Q: My target is an Imm1 family immunity protein from Streptomycetaceae: MAAYYRNEHGESPVALRSPADVDNLIDELLGDRSENVAVLHSLERPLMPAGVPDHELMVGADGGLRGGVLAFMDDGNFVSLGPGGGRGEVIYSIMGNVAEFPERSEIPIMLVRQAVKQFLSSAGKRPACIEWQVPEIW

My starting nanobody is: EVQLVESGGGVVQPGRSLRLSCAASGFTFRFYYDHWVRQAPGKGLEWIGNILFESLTYYNPSLKSLVTISRDDSTNTLYLQMNSLRAEDTAIYYCARSRSVKLDPDYWGKGTLVTVSS

The predicted pose of the binder on its target:
Amino acid sequence: MAAYYRNEHGESPVALRSPADVDNLIDELLGDRSENVAVLHSLERPLMPAGVPDHELMVGADGGLRGGVLAFMDDGNFVSLGPGGGRGEVIYSIMGNVAEFPERSEIPIMLVRQAVKQFLSSAGKRPACIEWQVPEIW
Amino acid sequence: EVQLVESGGGVVQPGRSLRLSCAASGFTFRFYYDHWVRQAPGKGLEWIGNILFESLTYYNPSLKSLVTISRDDSTNTLYLQMNSLRAEDTAIYYCARSRSVKLDPDYWGKGTLVTVSS
Repeated sequence: MAAYYRNEHGESPVALRSPADVDNLIDELLGDRSENVAVLHSLERPLMPAGVPDHELMVGADGGLRGGVLAFMDDGNFVSLGPGGGRGEVIYSIMGNVAEFPERSEIPIMLVRQAVKQFLSSAGKRPACIEWQVPEIW
Repeated sequence: EVQLVESGGGVVQPGRSLRLSCAASGFTFRFYYDHWVRQAPGKGLEWIGNILFESLTYYNPSLKSLVTISRDDSTNTLYLQMNSLRAEDTAIYYCARSRSVKLDPDYWGKGTLVTVSS
């Protein structure tokens, strides 16, 4: 799959091919709170007739929280669902931009890693190993 | 209020280049995909491409060698550079915003007309 999380990746995305590549990506996001979100596209899903991907998975990782977020978009719009009582503002950063996610979207980092590995192995299907919410406004 | 306003259209000779602009107001580009779409007279919509941030771009494969999409988040402006214009490039050009990489927009501009004519 292709990963975009730094400005230079627009022309030369990072290729992820193995579960170890996924863990390396997540470790890198955990290590830099100013750049802790990646956009992922499976290279195995057919492009839409207009030549655009028909899906994406966004992944955020917060080292202080030891957790992260996932957003999956295809014909639907899904965000990870964590336990209640989480923080009120779920804020991440990508390429100098604020990335705000819905309430209760944060899950343990081990589940973030597992979900991204499932996305890789399923060739771009929505991971089934976590719970999802359908946000009213996001 | 979210608005998208295209500009830079007009009559241009074949073989020339043209740069269109789309000024956004009421939102910042941030975590939105911005698209360029065109509609030739009597034809359906043709997706040209999109951009997220200032660097992540997708293009219609049939147009990829002829166009470049860029955006300047500091001025909240989206651009379409078109080169070696031909008569078949005559169309109304629209910008549009979507949350997703797909052309599934929640807001459209009014369009700007480009006429390629001798």

How does it sit on the target?

A: It has no reliably predicted placement. All structures and binding effects here are computed, not measured, and may be mistaken. Numbering runs sequentially along each chain, without an antibody scheme, and residues are the nanobody's unless marked as the target's.

Q: The first design has Y33->M in CDR1, with S55->A and Y58->V in CDR2. Is the effect on affinity positive, negative, or null?

A: Negative, as predicted. Neither version settles into a clear position, so contacts cannot explain it. The start remains the parent sequence, on which the next swaps are made.

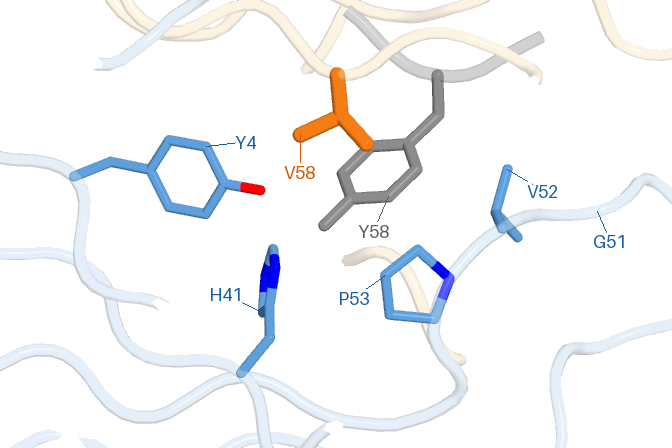
Y58->V is shown near target H41, V52 and P53, with the old side chain gray, the new one orange and target residues blue. The close-ups each come from a single predicted structure, whose polar contacts are dashed; the description keeps to bonds found in a majority of the models.

Q: How would you classify R30->H in CDR1 plus L52->F in CDR2: enhancing, neutral, or detrimental?

A: Strongly enhancing, in the prediction. The nanobody now docks, with H30 hydrogen-bonding to target N97 and F52 resting against target V39 and I94. A phenyl ring plausibly suits those greasy strand residues, though neither swap can take sole credit. Both enter the parent sequence.

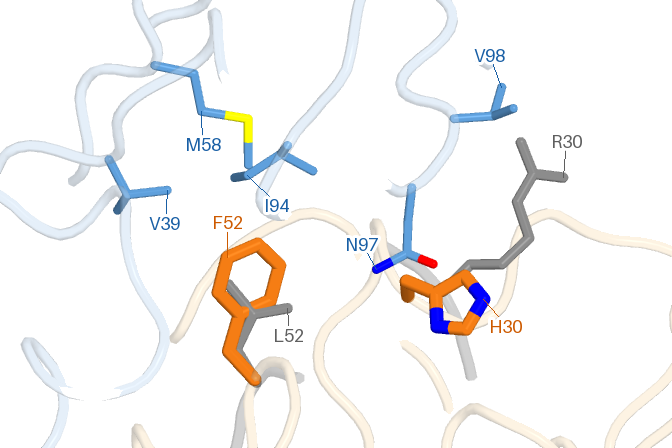
L52->F and R30->H are shown with target V39, I94 and N97.

Q: Y33 hydrogen-bonds to target E56, E54 grazes target N7, and Y58 lies against target V52 and P53. Would ordering Y33->R, E54->R and Y58->L give me a better binder?

A: No, a far worse one is predicted, with no dependable docking. Losing two aromatic rings may remove needed packing.

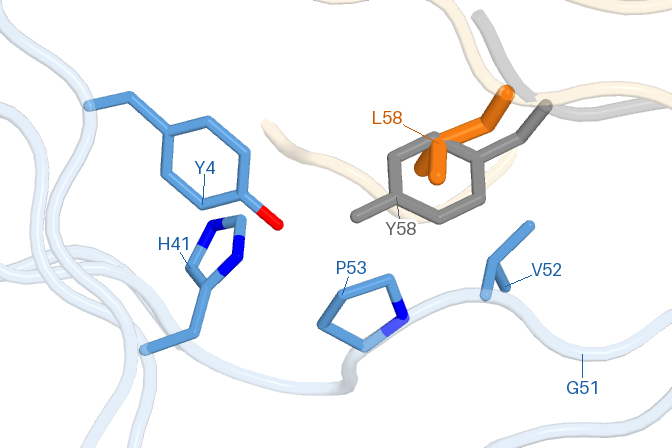
Y58->L is shown with target H41, V52 and P53.

Q: With H30->V and F52->V, changing the residues that meet target N97, V39 and I94, is binding tightened or loosened?

A: Greatly loosened, by the look of the prediction, and the placement becomes uncertain. Valine's side chain cannot hydrogen-bond like histidine's and probably lacks phenylalanine's reach.

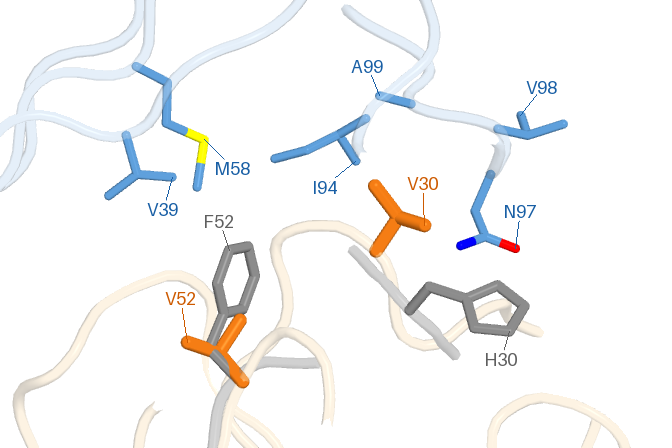
H30->V and F52->V are overlaid on the parent sequence's pose, beside target V39, I94 and N97.

Q: H30 bonds to target N97. In CDR3, K102 touches target M48 and D54, hydrogen-bonds to the target's D74 backbone and forms a salt bridge with target D75. What happens to binding with H30->R and K102->H?

A: It likely goes down sharply, and no clear binding mode is predicted. Histidine, shorter and mostly uncharged, may fail to replace lysine, but arginine could share the blame.

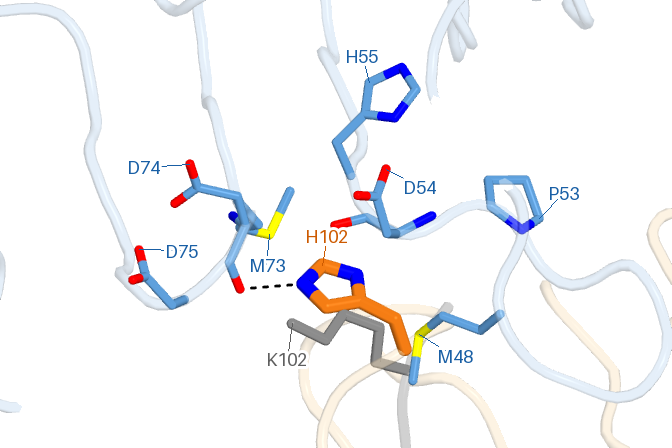
K102->H is shown with target M48, D54, D74 and D75.

Q: F53 in CDR2 leans on target I94, M95 and N97. Is the effect of F53->E positive, negative, or null?

A: Positive for predicted affinity. E53 still meets target I94 and M95 and adds a hydrogen bond to target N97, suggesting this spot welcomes a polar tip. Elsewhere, Y58 gains a hydrogen bond to target H41 while Y32 loses one to the target's W138 backbone, so the cause may not be purely local. The parent sequence takes E53.

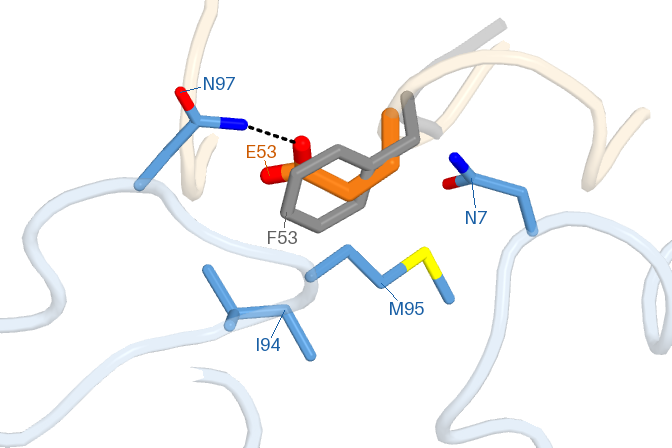
F53->E is shown with target I94, M95 and N97.

Q: L56 touches target Y4, while in CDR3, R99 meets target W138 and V101 meets target P53 and E56. Are L56->Q, R99->I and V101->L together enhancing, neutral, or detrimental?

A: Severely detrimental, as modelled, leaving no trustworthy placement. Three packing residues change shape at once, and any could be responsible.

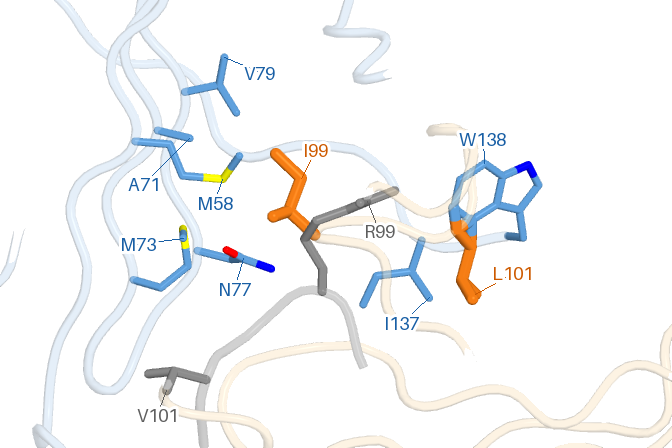
The design with R99->I and V101->L is shown near target M58, M73 and W138.

Q: Y58 contacts target H41, V52 and P53, with L56 on target Y4 and R99 on target W138. Would L56->Q, Y58->R and R99->K make a better binder?

A: No, a much worse one is expected, and its position is unresolved. Keeping the charge at 99 does not rescue this combination, perhaps because both CDR2 swaps sacrifice hydrophobic surface.

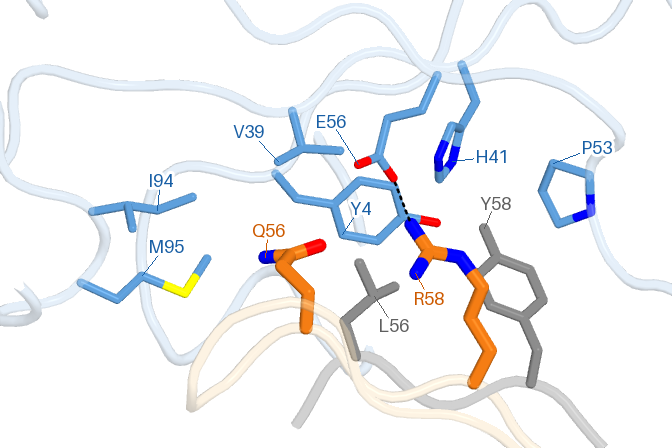
Y58->R and L56->Q are shown with target Y4, H41 and P53.

Q: Y58 hydrogen-bonds to target H41, K102 pairs with target D75, and D104 has no lasting contact. Do Y58->W, K102->M and D104->N tighten or loosen binding?

A: They tighten it, going by the prediction. W58 lies against target H41, L47 and P53, M102 fits against target M48, D54 and D74, and N104 stays unengaged. The salt bridge goes, as do the hydrogen bonds from 58 and 102 and the one from E53 to target N97. Better nonpolar packing may outweigh those losses, though the swaps' shares are unknown. All three join the parent sequence.

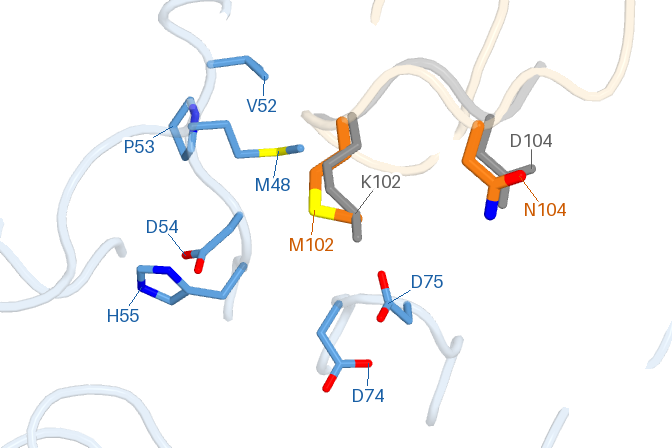
K102->M and D104->N are shown with target M48, D54, D74 and D75.

Q: H30 bonds to target N97, Y33 bonds to and lies along target E56, and W58 covers target H41, L47 and P53. What happens with H30->R, Y33->R and W58->Y?

A: Predicted binding falls steeply. Yet R30 keeps its hydrogen bond, R33 forms a salt bridge with target E56, and Y58 bonds to target H41 again. Lost packing may explain it: position 33 no longer presses on target E56, 58 leaves target L47, F31 leaves target I94, and F52 and E53 stop packing against target Y4.

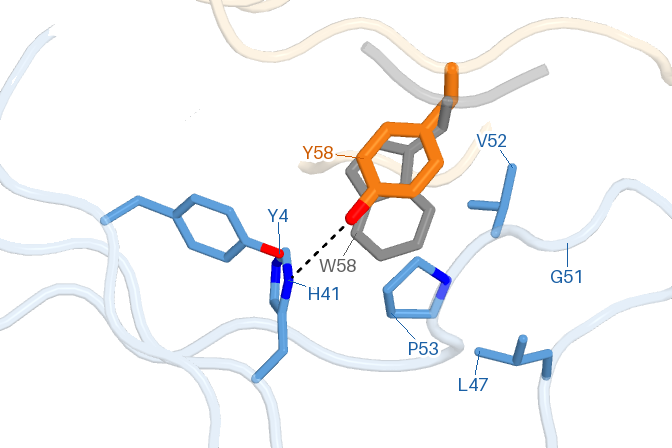
W58->Y is shown with target H41, L47, V52 and P53.

Q: E53 touches target Y4, I94 and M95, and M102 touches target M48, D54 and D74. Is the effect of E53->S with M102->P positive, negative, or null?

A: Strongly negative, as computed. S53 reaches only target M95, and P102 meets target D54 and H55. F52 also loses target Y4 and V39, and S55 its hydrogen bond to target Y4. The shorter side chains probably leave the interface underfilled.

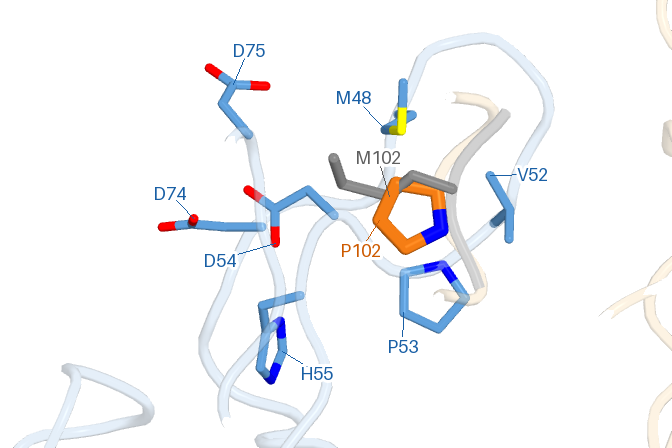
M102->P is shown with target M48, D54, H55 and D74.

Q: Y59 in CDR2 just brushes target A50 and G51, and S100 in CDR3 rests on target M73. How would you classify Y59->I with S100->T?

A: Predicted to be about neutral. I59 skims target A50, T100 keeps target M73, and M102 trades target M48 for M73. A marginal contact and a conservative swap plausibly change little. The parent sequence stays.

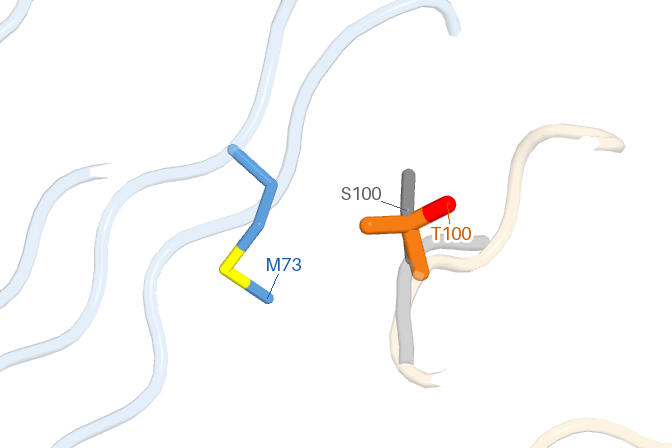
S100->T is shown with target M73.

Q: W58 spans target H41, L47 and P53. Would ordering W58->M alone give me a better binder?

A: No, a worse one, by prediction. M58 retains only target P53, and F52 loses target Y4 and M58, although E53 regains its bond to target N97. Hydrophobicity alone seems insufficient at 58, where a broad ring can cover more than a thin chain.

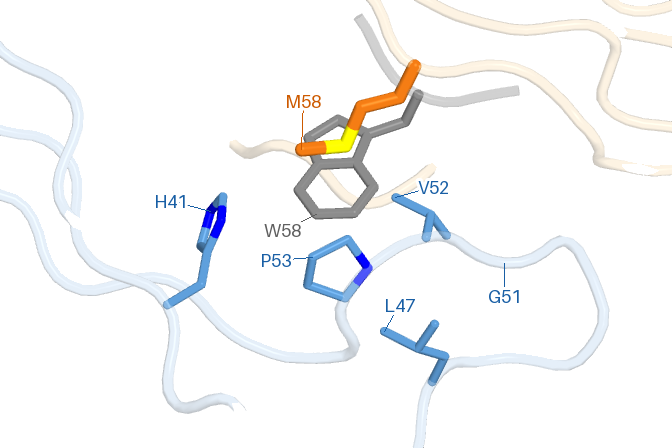
W58->M is shown with target H41, L47 and P53.

Q: L56 meets target Y4, Y59 grazes target A50 and G51, and R99 meets target W138. With L56->S, Y59->F and R99->Y, is binding tightened or loosened?

A: Much loosened, by the look of the model, with no convincing docked arrangement. Positions 56 and 99 are the likelier causes, since Y59 makes so little contact.

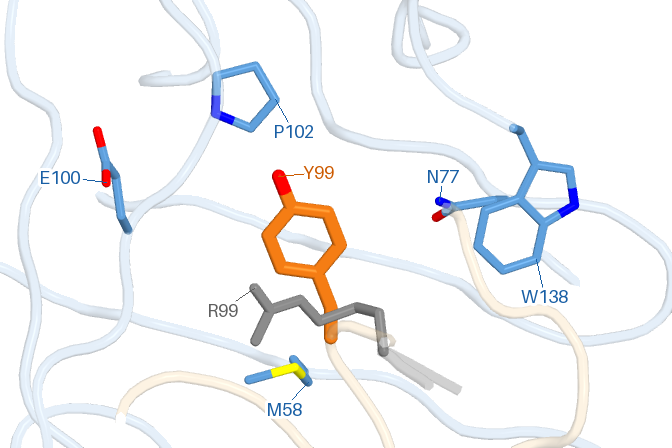
R99->Y is shown with target M58, N77 and W138.

Q: What happens with R99->V alone, changing the residue that lies against target W138?

A: Binding is expected to drop a long way. V99 only skims target M58, M73, N77 and W138, and F31 loses target I94. Arginine's length and flat, charged tip probably suit the tryptophan ring in a way short, branched valine cannot.

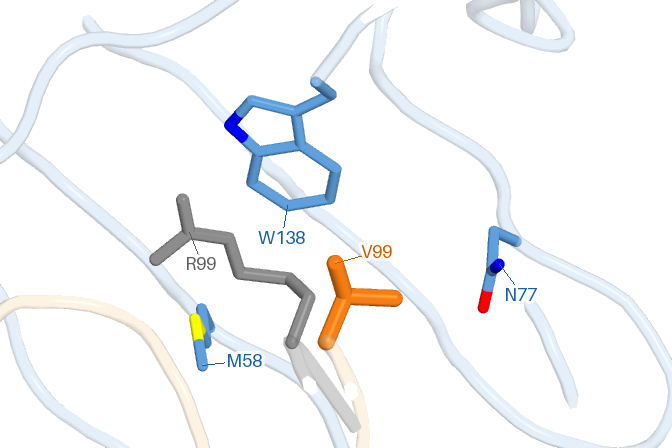
R99->V is shown with target M58, N77 and W138.

Q: Which design comes out best?

A: The one carrying R30->H, L52->F, F53->E, Y58->W, K102->M and D104->N, predicted to bind far better than the start, with a well-defined interface: EVQLVESGGGVVQPGRSLRLSCAASGFTFHFYYDHWVRQAPGKGLEWIGNIFEESLTWYNPSLKSLVTISRDDSTNTLYLQMNSLRAEDTAIYYCARSRSVMLNPDYWGKGTLVTVSS

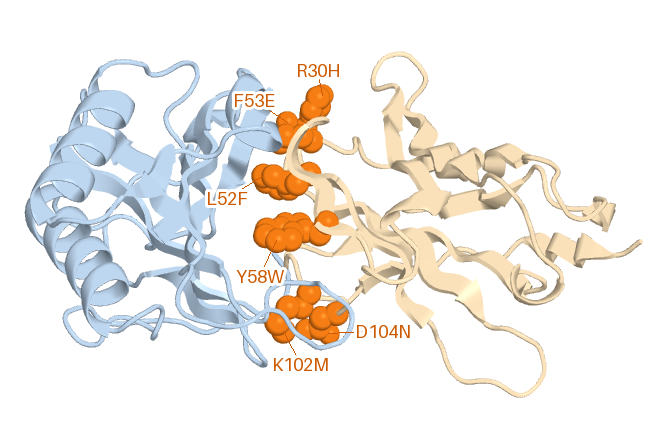
The final complex shows the target in pale blue and the nanobody in pale orange, with side chains that differ from the start as orange spheres.

Q: What does this target want from a binder?

A: The predictions favor broad aromatic packing: F31 and F52 on the hydrophobic patch around target M58 and I94, W58 across target H41, L47 and P53, and framework W47 on the target's A50 to V52 loop. L56, V101 and M102 add aliphatic contacts. Hydrogen bonds run from H30 to target N97, Y33 to target E56, and S55 to target Y4 and N7.

Single swaps give the clearest evidence, favoring glutamate over phenylalanine at 53, tryptophan over methionine at 58, and arginine over valine at 99. Positions 59 and 100 appear to tolerate some change. The predictions argue against shortening the main packing side chains or trading interface rings for arginine, even when that creates a salt bridge.